Antibody Fv variants against a peptidase M15A domain protein

The target is Peptidase M15A C-terminal domain-containing protein: MLNKYFKRKEFACRCGCGTSTVDAELLQVVTDVREHFGVPVVITSGHRCSNHNRRVGGAASSMHMTGKAADIKVSGVLPSTVATYLEEKYPSQYGIGRYNSFTHIDVRDGKARWRG

The starting Fv, with each chain numbered sequentially, is: VH: EVQLLESGGGLVQPGGSLRLSCAASGFTLSDYYMSWVRQAPGKGLEWVSSISADGGRTYYADSVKGRFTISRDNSKNTLYLQMNSLRAEDTAVYYCARRNIPSPLEEPFTIVWGQGTTVTVSS VL: QAVLTQPASLSASPGASASLTCTLRSGINVGAYPVYWYQQKPGSPPQYLLRYLSDALKQQGSGVPSRFSGSKDASANAGILLISGLQSEDEADYYCMILYNLAWVFGGGTKLTVL

Predicted starting complex, target first:
């Protein structure tokens, strides 16, 4: 277990290569989301190895490739609600992407906001 | 049965110190986020301090920072609040509290409260 | 500015309804925060009633009567505790709470009197 709420395998690359890098700052951010809403957080995409990232059309500089990003769903909570919470908590930090079925969060230096 | 029992309250002079204890039974304290909450006579609830499940992170209300220290002893299943440089405004009932983690197969999400211990700061 | 604001008191008759409000400070969007409600009677610790994020994510405390329910008024940036069919035993102090920066932040409480 990485902590009380998450196992390392939940962040593992979906290709099955066994790579499961999880940045400590990212883990703290998703743990804060879990504690804030009080319901399970599903990591729909965590670490992506270079081959898998290329295969799914990820950017060459994707924060998923360094274990610094996660795409998440919060059980019973709209992706827009999750994004609103993250934007209010981190108004000048991190990458936050709003998608129809999930929310993207990464612990980049600087700030980025987008809708996918 | 899950229970929290606070002790160590009493009368103390301003500038004094007091250590509160919270004995946990029916669960393993180190698995949970634990807090102290106080209530001054005739006043509302005020969060005081919290400690993360692994004990690596502690949080304090601005009114107590630098004077109070939250800690726990996992071998005794006990939470502590060390209170230094006490002031009259610290007079309150102090509650120990635990946050449940809901799941489909467990009891609904709740916060478990102790019965409280009274601290009176008076000259 | 207080994070959560509650009216100090409210009175209502037996059998009527009481609507208790918990207003979040400007800059904290009520839609993004589960609002927790507690009942406290004199000489006793607080008792958990319910939490409400949305109709899709709400939870009643164990043993809490269904006449207690939560909602939100987005235009007022407020959580709401509704108590219908008021009984004399509902006379108590009621607190709202949110997790703000991982701290438990309580409102000042509303004393409900049942006349």
């Amino acid at each position: 277990m990485l902590n009380k709420y998450f196992k390392r395998k939940e962040f593992a690359c979906r290709c099955g290569c066994g790579t499961s890098t999880v940045d400590a700052e990212l883990l703290q951010v998703v743990t804060d989301v879990r504690e804030h809403f009080g319901v399970p957080v599903v990591i729909t995409s965590g670490h992506r190895c270079s081959n898998h990232n290329r295969r799914v059309g990820g950017a060459a500089s994707s924060m998923h490739m360094t274990g610094k990003a996660a795409d998440i769903k919060v059980s019973g909570v709209l992706p827009s609600t999750v994004a609103t919470y993250l934007e209010e908590k981190y108004p000048s930090q991190y990458g936050i992407g709003r998608y129809n079925s999930f929310t993207h969060i990464d612990v980049r230096d600087g700030k980025a906001r987008w809708r996918g | 049965e899950v229970q929290l029992l606070e002790s160590g309250g009493g009368l103390v002079q301003p500038g004094g110190s007091l250590r509160l204890s919270c004995a946990a039974s029916g669960f393993t304290l180190s698995d949970y986020y634990m807090s102290w909450v106080r209530q001054a006579p005739g006043k509302g609830l005020e969060w005081v301090s919290s400690i993360s499940a692994d004990g690596g992170r502690t949080y304090y209300a601005d009114s107590v920072k630098g004077r109070f220290t939250i800690s726990r002893d996992n071998s005794k299943n006990t939470l502590y609040l060390q209170m230094n440089s006490l002031r009259a405004e610290d007079t309150a009932v102090y509650y120990c509290a635990r946050r449940n983690i809901p799941s489909p197969l467990e009891e609904p999400f709740t916060i478990v409260w102790g019965q409280g211990t009274t601290v009176t700061v008076s000259s | 500015q207080a994070v959560l604001t509650q009216p100090a008191s409210l009175s209502a008759s037996p059998g009527a309804s009481a609507s208790l409000t918990c207003t979040l400070r400007s800059g904290i969007n009520v839609g993004a925060y589960p609002v927790y409600w507690y009942q406290q009677k004199p000489g006793s610790p607080p008792q958990y009633l319910l939490r409400y994020l949305s109709d899709a994510l709400k939870q009643q405390g164990s043993g809490v009567p269904s006449r207690f329910s939560g909602s939100k008024d987005a235009s007022a940036n407020a959580g709401i505790l509704l108590i219908s069919g008021l009984q004399s035993e509902d006379e108590a102090d009621y607190y709202c709470m949110i997790l703000y920066n991982l701290a438990w932040v309580f409102g000042g409480g509303t004393k409900l009197t049942v006349l």

All structures and effects on binding described here are computed, not measured.

The first mutant has isoleucine in place of light Asn29, in CDR-L1, and predicted binding is essentially unchanged. The asparagine hydrogen-bonds to target Glu88 through its backbone, so isoleucine can keep that bond. The new side chain also rests against Glu88, to no evident benefit, and the starting design remains the parent.

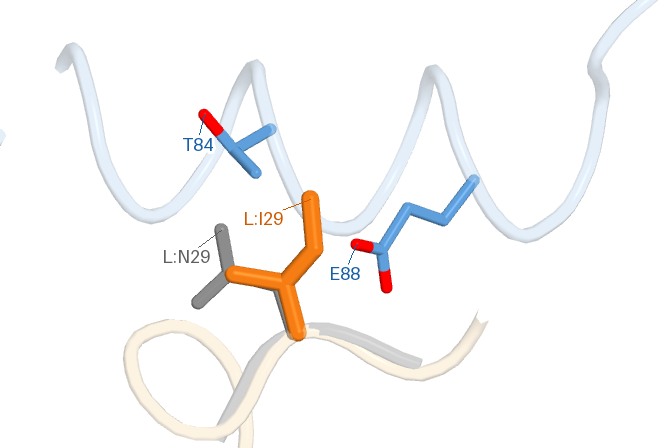
Light Asn29 to isoleucine beside target Thr84 and Glu88, with the old side chain gray, the new one orange and the target residues blue. In every panel, a dashed line is a polar contact in that particular model; the text follows the consensus of the predictions, so the two can differ.

Next door, leucine in place of light Ile28 is predicted to be harmful. Either side chain only grazes target Glu88, and the differences lie elsewhere: light Tyr33 gains a hydrogen bond to Glu88 and heavy Tyr33 meets target Glu35, but light Pro34 comes away from target Phe37. The branching of isoleucine may help set the shape of CDR-L1.

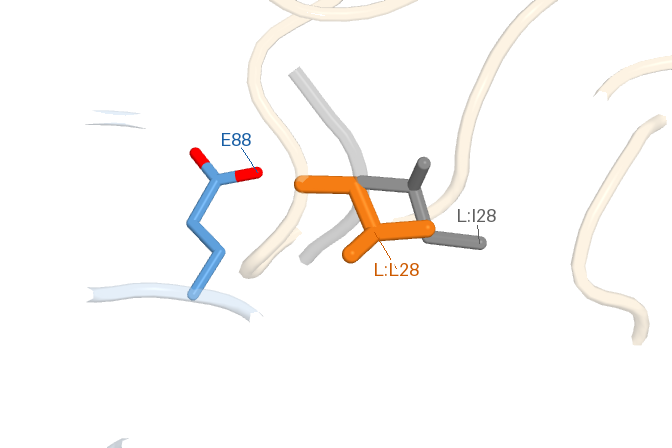
Light Ile28 to leucine, with target Glu88.

In CDR-L2, isoleucine in place of light Leu53 is predicted to be harmless, though no improvement, and is not kept. Leucine sits against target Phe37 and Val77, whereas isoleucine only brushes these and Val39. Other contacts shuffle: light Arg51 moves its hydrogen bond from the backbone of target Phe37 to that of Gly38, and CDR-L1 loses contacts while heavy Ile101 and light Leu57 gain some. These shifts seem to cancel.

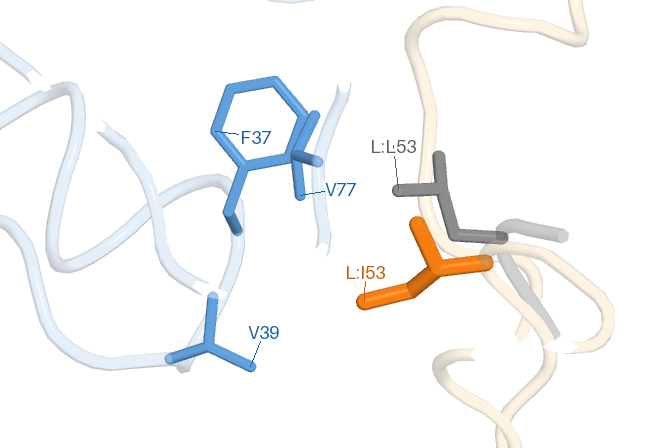
Light Leu53 to isoleucine, with target Phe37, Val39 and Val77.

Aspartate in place of light Leu57, in the same loop, brings a large predicted loss. The leucine lies against target Val39, and the mutant cannot be placed reliably on the target at all. A short, charged side chain is probably a poor partner for valine, since it must shed water and gets no polar interaction in return.

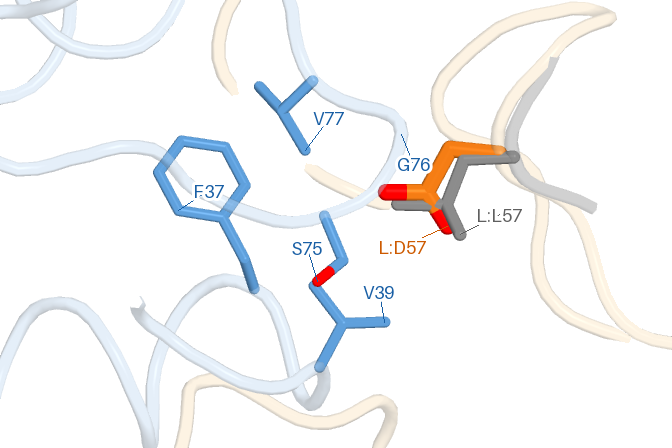
Light Leu57 to aspartate, laid onto the parent's pose, with target Phe37, Val39, Ser75, Gly76 and Val77.

With lysine in place of light Leu99, in CDR-L3, predicted binding is sharply reduced. The leucine makes only glancing contact with target Glu35 and His36, too little to explain the result, and the mutant's binding geometry is uncertain. A lysine near a glutamate might look attractive, but the leucine may be needed as nonpolar support for the surrounding loops.

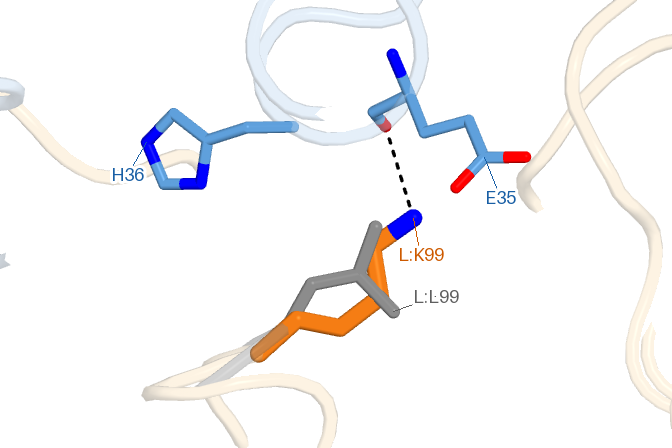
Light Leu99 to lysine, with target Glu35 and His36.

Glutamate in place of light Arg51, a framework residue, is predicted to be very harmful. Arginine donates a hydrogen bond to the backbone of target Phe37, and with glutamate no dependable complex emerges. A carboxylate cannot donate to a backbone carbonyl and would tend to repel it, which plausibly accounts for the loss.

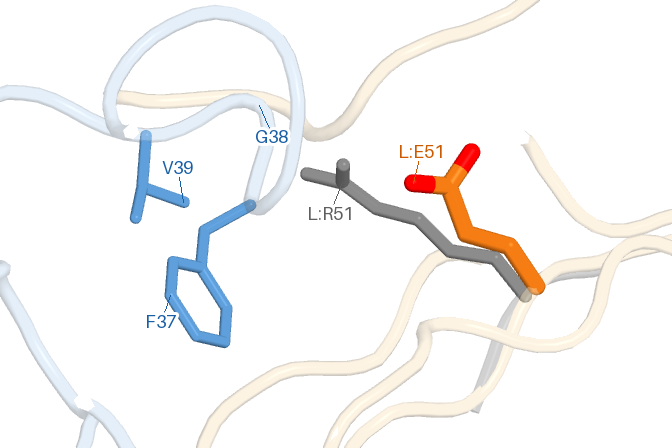
Light Arg51 to glutamate, laid onto the parent's pose, with target Phe37, Gly38 and Val39.

Back in CDR-L1, methionine in place of light Pro34 gives a large predicted loss. The proline ring nestles against target His36 and Phe37, while methionine, although longer, only skims Phe37. Light Tyr33 also loses target Tyr85, and light Arg51 loses its bond to the Phe37 backbone. The compact, rigid ring apparently both fits this surface and keeps its neighbours in register.

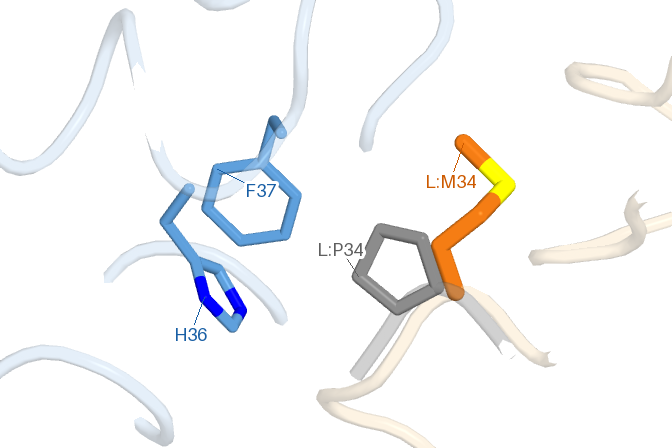
Light Pro34 to methionine, with target His36 and Phe37.

Phenylalanine in place of light Leu57, in CDR-L2, greatly reduces predicted binding. The parent's contact with target Val39 gives way to an arrangement too uncertain to interpret. Since both aspartate and phenylalanine fare badly, hydrophobicity alone seems insufficient here, and the size and shape of leucine probably matter too.

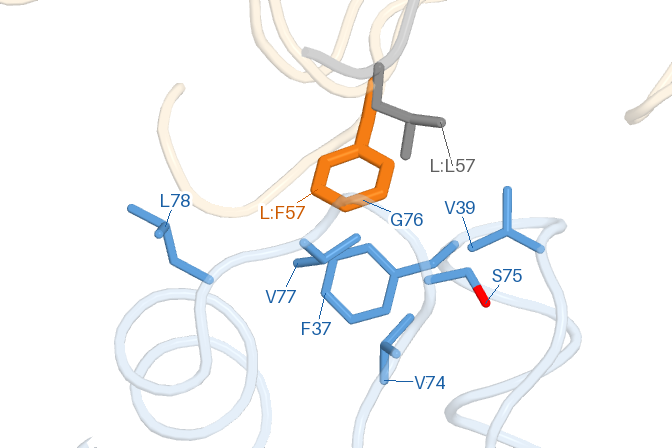
Light Leu57 to phenylalanine, laid onto the parent's pose, with target Phe37, Val39 and Val74 through Leu78.

On the heavy chain, alanine in place of Asp54, in CDR-H2, is predicted to be helpful, and this mutant becomes the parent. Neither residue holds a consistent contact with the target, and the new contact is elsewhere, between heavy Ile101 and target Gly38. Removing a charge may ease the loop's approach, but the contacts do not really explain the gain.

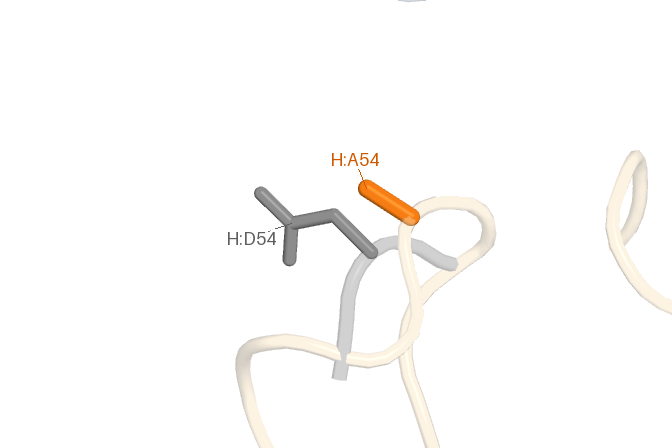
Heavy Asp54 to alanine, with no target residue close enough to draw.

Tyrosine in place of light Leu53, in CDR-L2, is a large predicted loss against this new parent. Leucine's fit against target Phe37 and Val77 is replaced by no well-defined binding mode. Isoleucine is tolerated at this position, so the likely trouble is the bulk of the ring or its polar hydroxyl in a spot suited to a medium aliphatic side chain.

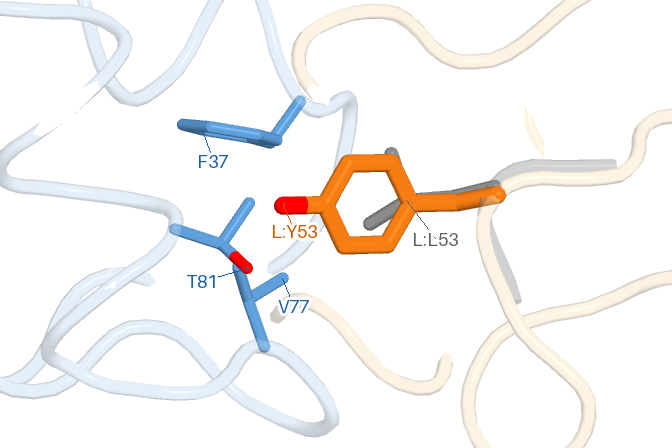
Light Leu53 to tyrosine, laid onto the parent's pose, with target Phe37, Val77 and Thr81.

When phenylalanine stands in place of heavy Arg57, in CDR-H2, predicted binding is severely reduced. In the parent, the arginine lies along target Gln28 and forms a salt bridge with target Asp32. The mutant has no trustworthy placement, presumably because a phenyl ring supplies neither the charge nor the flexible reach that this polar stretch of helix favors.

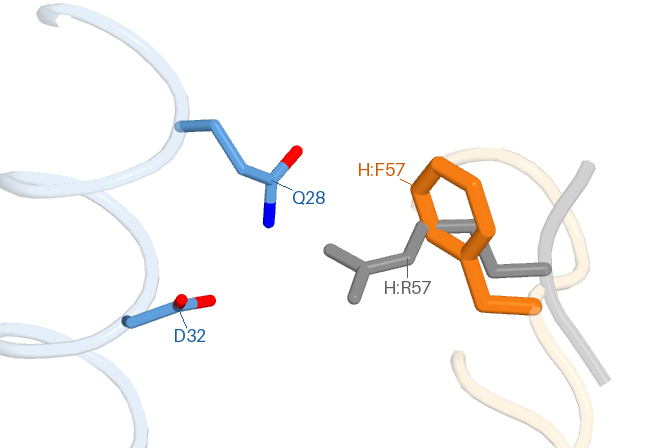
Heavy Arg57 to phenylalanine, with target Gln28 and Asp32.

Proline in place of light Ala32, in CDR-L1, is predicted to be strongly harmful. Locally it looks fine: its backbone still hydrogen-bonds to target His36, and it keeps target Tyr85 while adding Thr81 and Thr84. However, light Pro34 parts from target Phe37, and light Leu102 from target Asp32 and His36. The ring may shift the light chain, buying local contacts at the cost of more valuable ones.

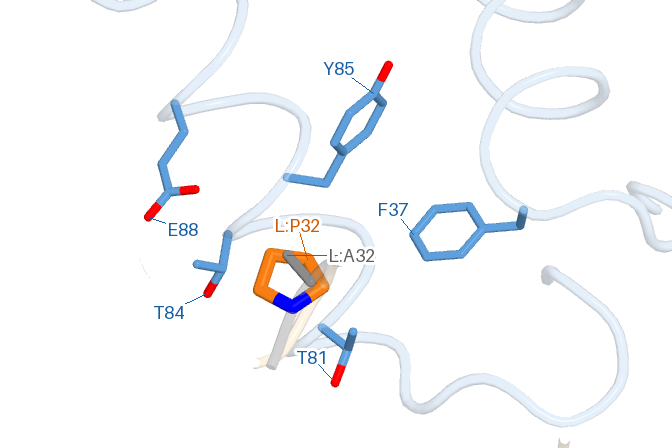
Light Ala32 to proline, with target Phe37, Thr81, Thr84, Tyr85 and Glu88.

Asparagine in place of heavy Gly55, in CDR-H2, yields a predicted gain and joins heavy Ala54 in the parent. Glycine has no lasting contact, whereas asparagine hydrogen-bonds to target Gln28, a natural partner because amides can both donate and accept. Heavy Ser52 also gains a hydrogen bond to target Glu35 and light Leu99 settles against target His36, though light Tyr33 leaves target Tyr85. The added polar contacts are the likeliest source of the improvement.

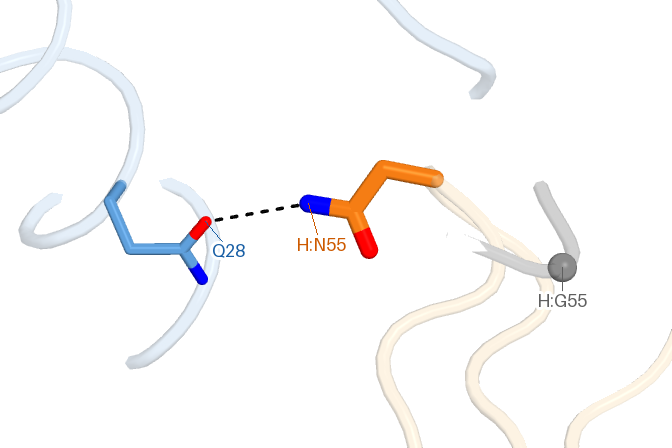
Heavy Gly55 to asparagine, with the old binder laid onto the new pose beside target Gln28.

Isoleucine in place of light Gly27, in CDR-L1, leaves predicted binding about the same and is not carried forward. Both residues are only just within reach of target Glu88, so the added hydrophobic bulk seems to find nothing to cover. Light Leu99 loses its contact with target His36 at no clear cost.

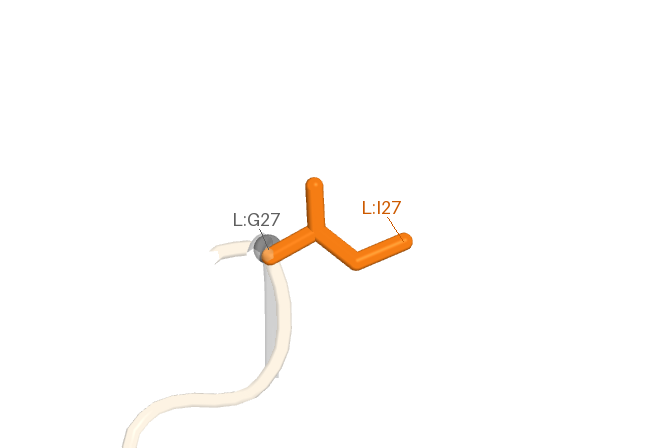
Light Gly27 to isoleucine, with no target residue near enough to be shown.

With serine in place of heavy Pro104, in CDR-H3, predicted binding is improved, and the substitution is kept. Proline makes no stable contact and serine merely grazes target Pro40. The neighbouring heavy Leu105, however, now lies against target Val39 and Ser75, and light Arg51 adds a hydrogen bond to the backbone of target Gly38. Releasing proline's backbone constraint probably lets the loop bring its leucine onto the target.

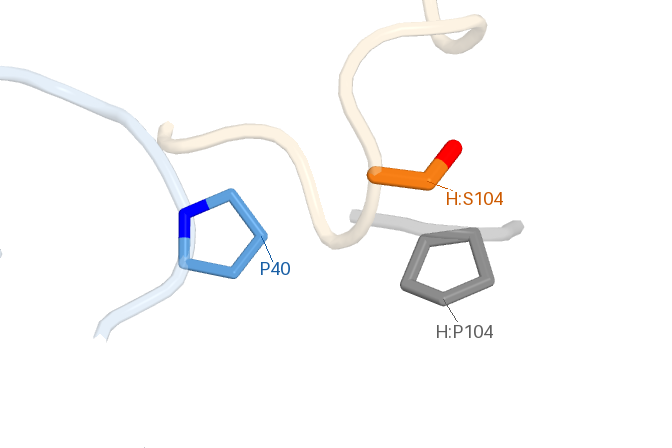
Heavy Pro104 to serine, with the old binder laid onto the new pose beside target Pro40.

The best design of the series combines heavy Ala54, Asn55 and Ser104 with the starting light chain, and its predicted binding is greatly improved over the start. Its sequence is: VH: EVQLLESGGGLVQPGGSLRLSCAASGFTLSDYYMSWVRQAPGKGLEWVSSISAANGRTYYADSVKGRFTISRDNSKNTLYLQMNSLRAEDTAVYYCARRNIPSSLEEPFTIVWGQGTTVTVSS VL: QAVLTQPASLSASPGASASLTCTLRSGINVGAYPVYWYQQKPGSPPQYLLRYLSDALKQQGSGVPSRFSGSKDASANAGILLISGLQSEDEADYYCMILYNLAWVFGGGTKLTVL

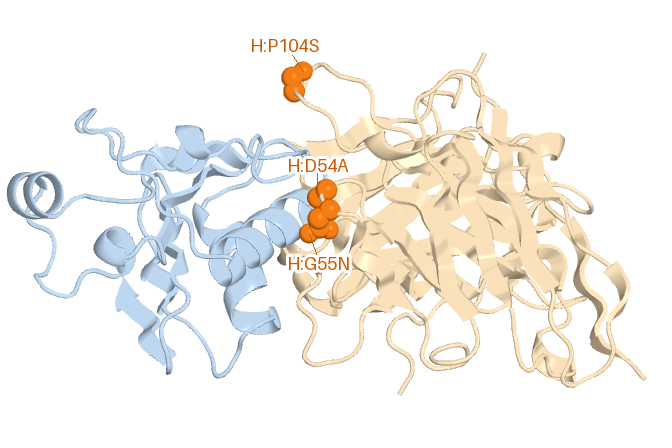
The whole final complex, with the target pale blue, the binder pale orange and the side chains that differ from the start as orange spheres.

The predictions favor a binder centred on target Glu35 through Val39, where a helix runs into a loop. On the light chain, that means compact Ala32 and Pro34 around target His36, Phe37 and Tyr85, and Arg51 donating hydrogen bonds to the backbone of target Phe37 and Gly38. Medium aliphatic side chains suit the nonpolar patch: leucine or isoleucine at light 53 by target Phe37 and Val77, and leucine at light 57 on target Val39. Light Ile28 and Leu99 are worth keeping despite their scant contact.

On the heavy chain, the predictions favor polar partners for target Gln28 and Asp32, supplied by Asn55 and Arg57. They prefer a small, neutral alanine at heavy 54, which in the final complex touches target Tyr5 and shares a backbone hydrogen bond with target Lys4. Serine at heavy 104 appears to free heavy Leu105 to reach target Val39 and Ser75. Heavy Asp31 pairs with target Lys4, and heavy Tyr33, Ser52, Arg99 and Ile101 surround target Glu35 together with light Leu102, although no mutant tests these positions.

The changes to avoid, by the same predictions, are acidic residues at light 51 and 57, lysine at light 99, aromatic rings at light 53, light 57 and heavy 57, and disturbing CDR-L1 with leucine at 28, proline at 32 or methionine at 34.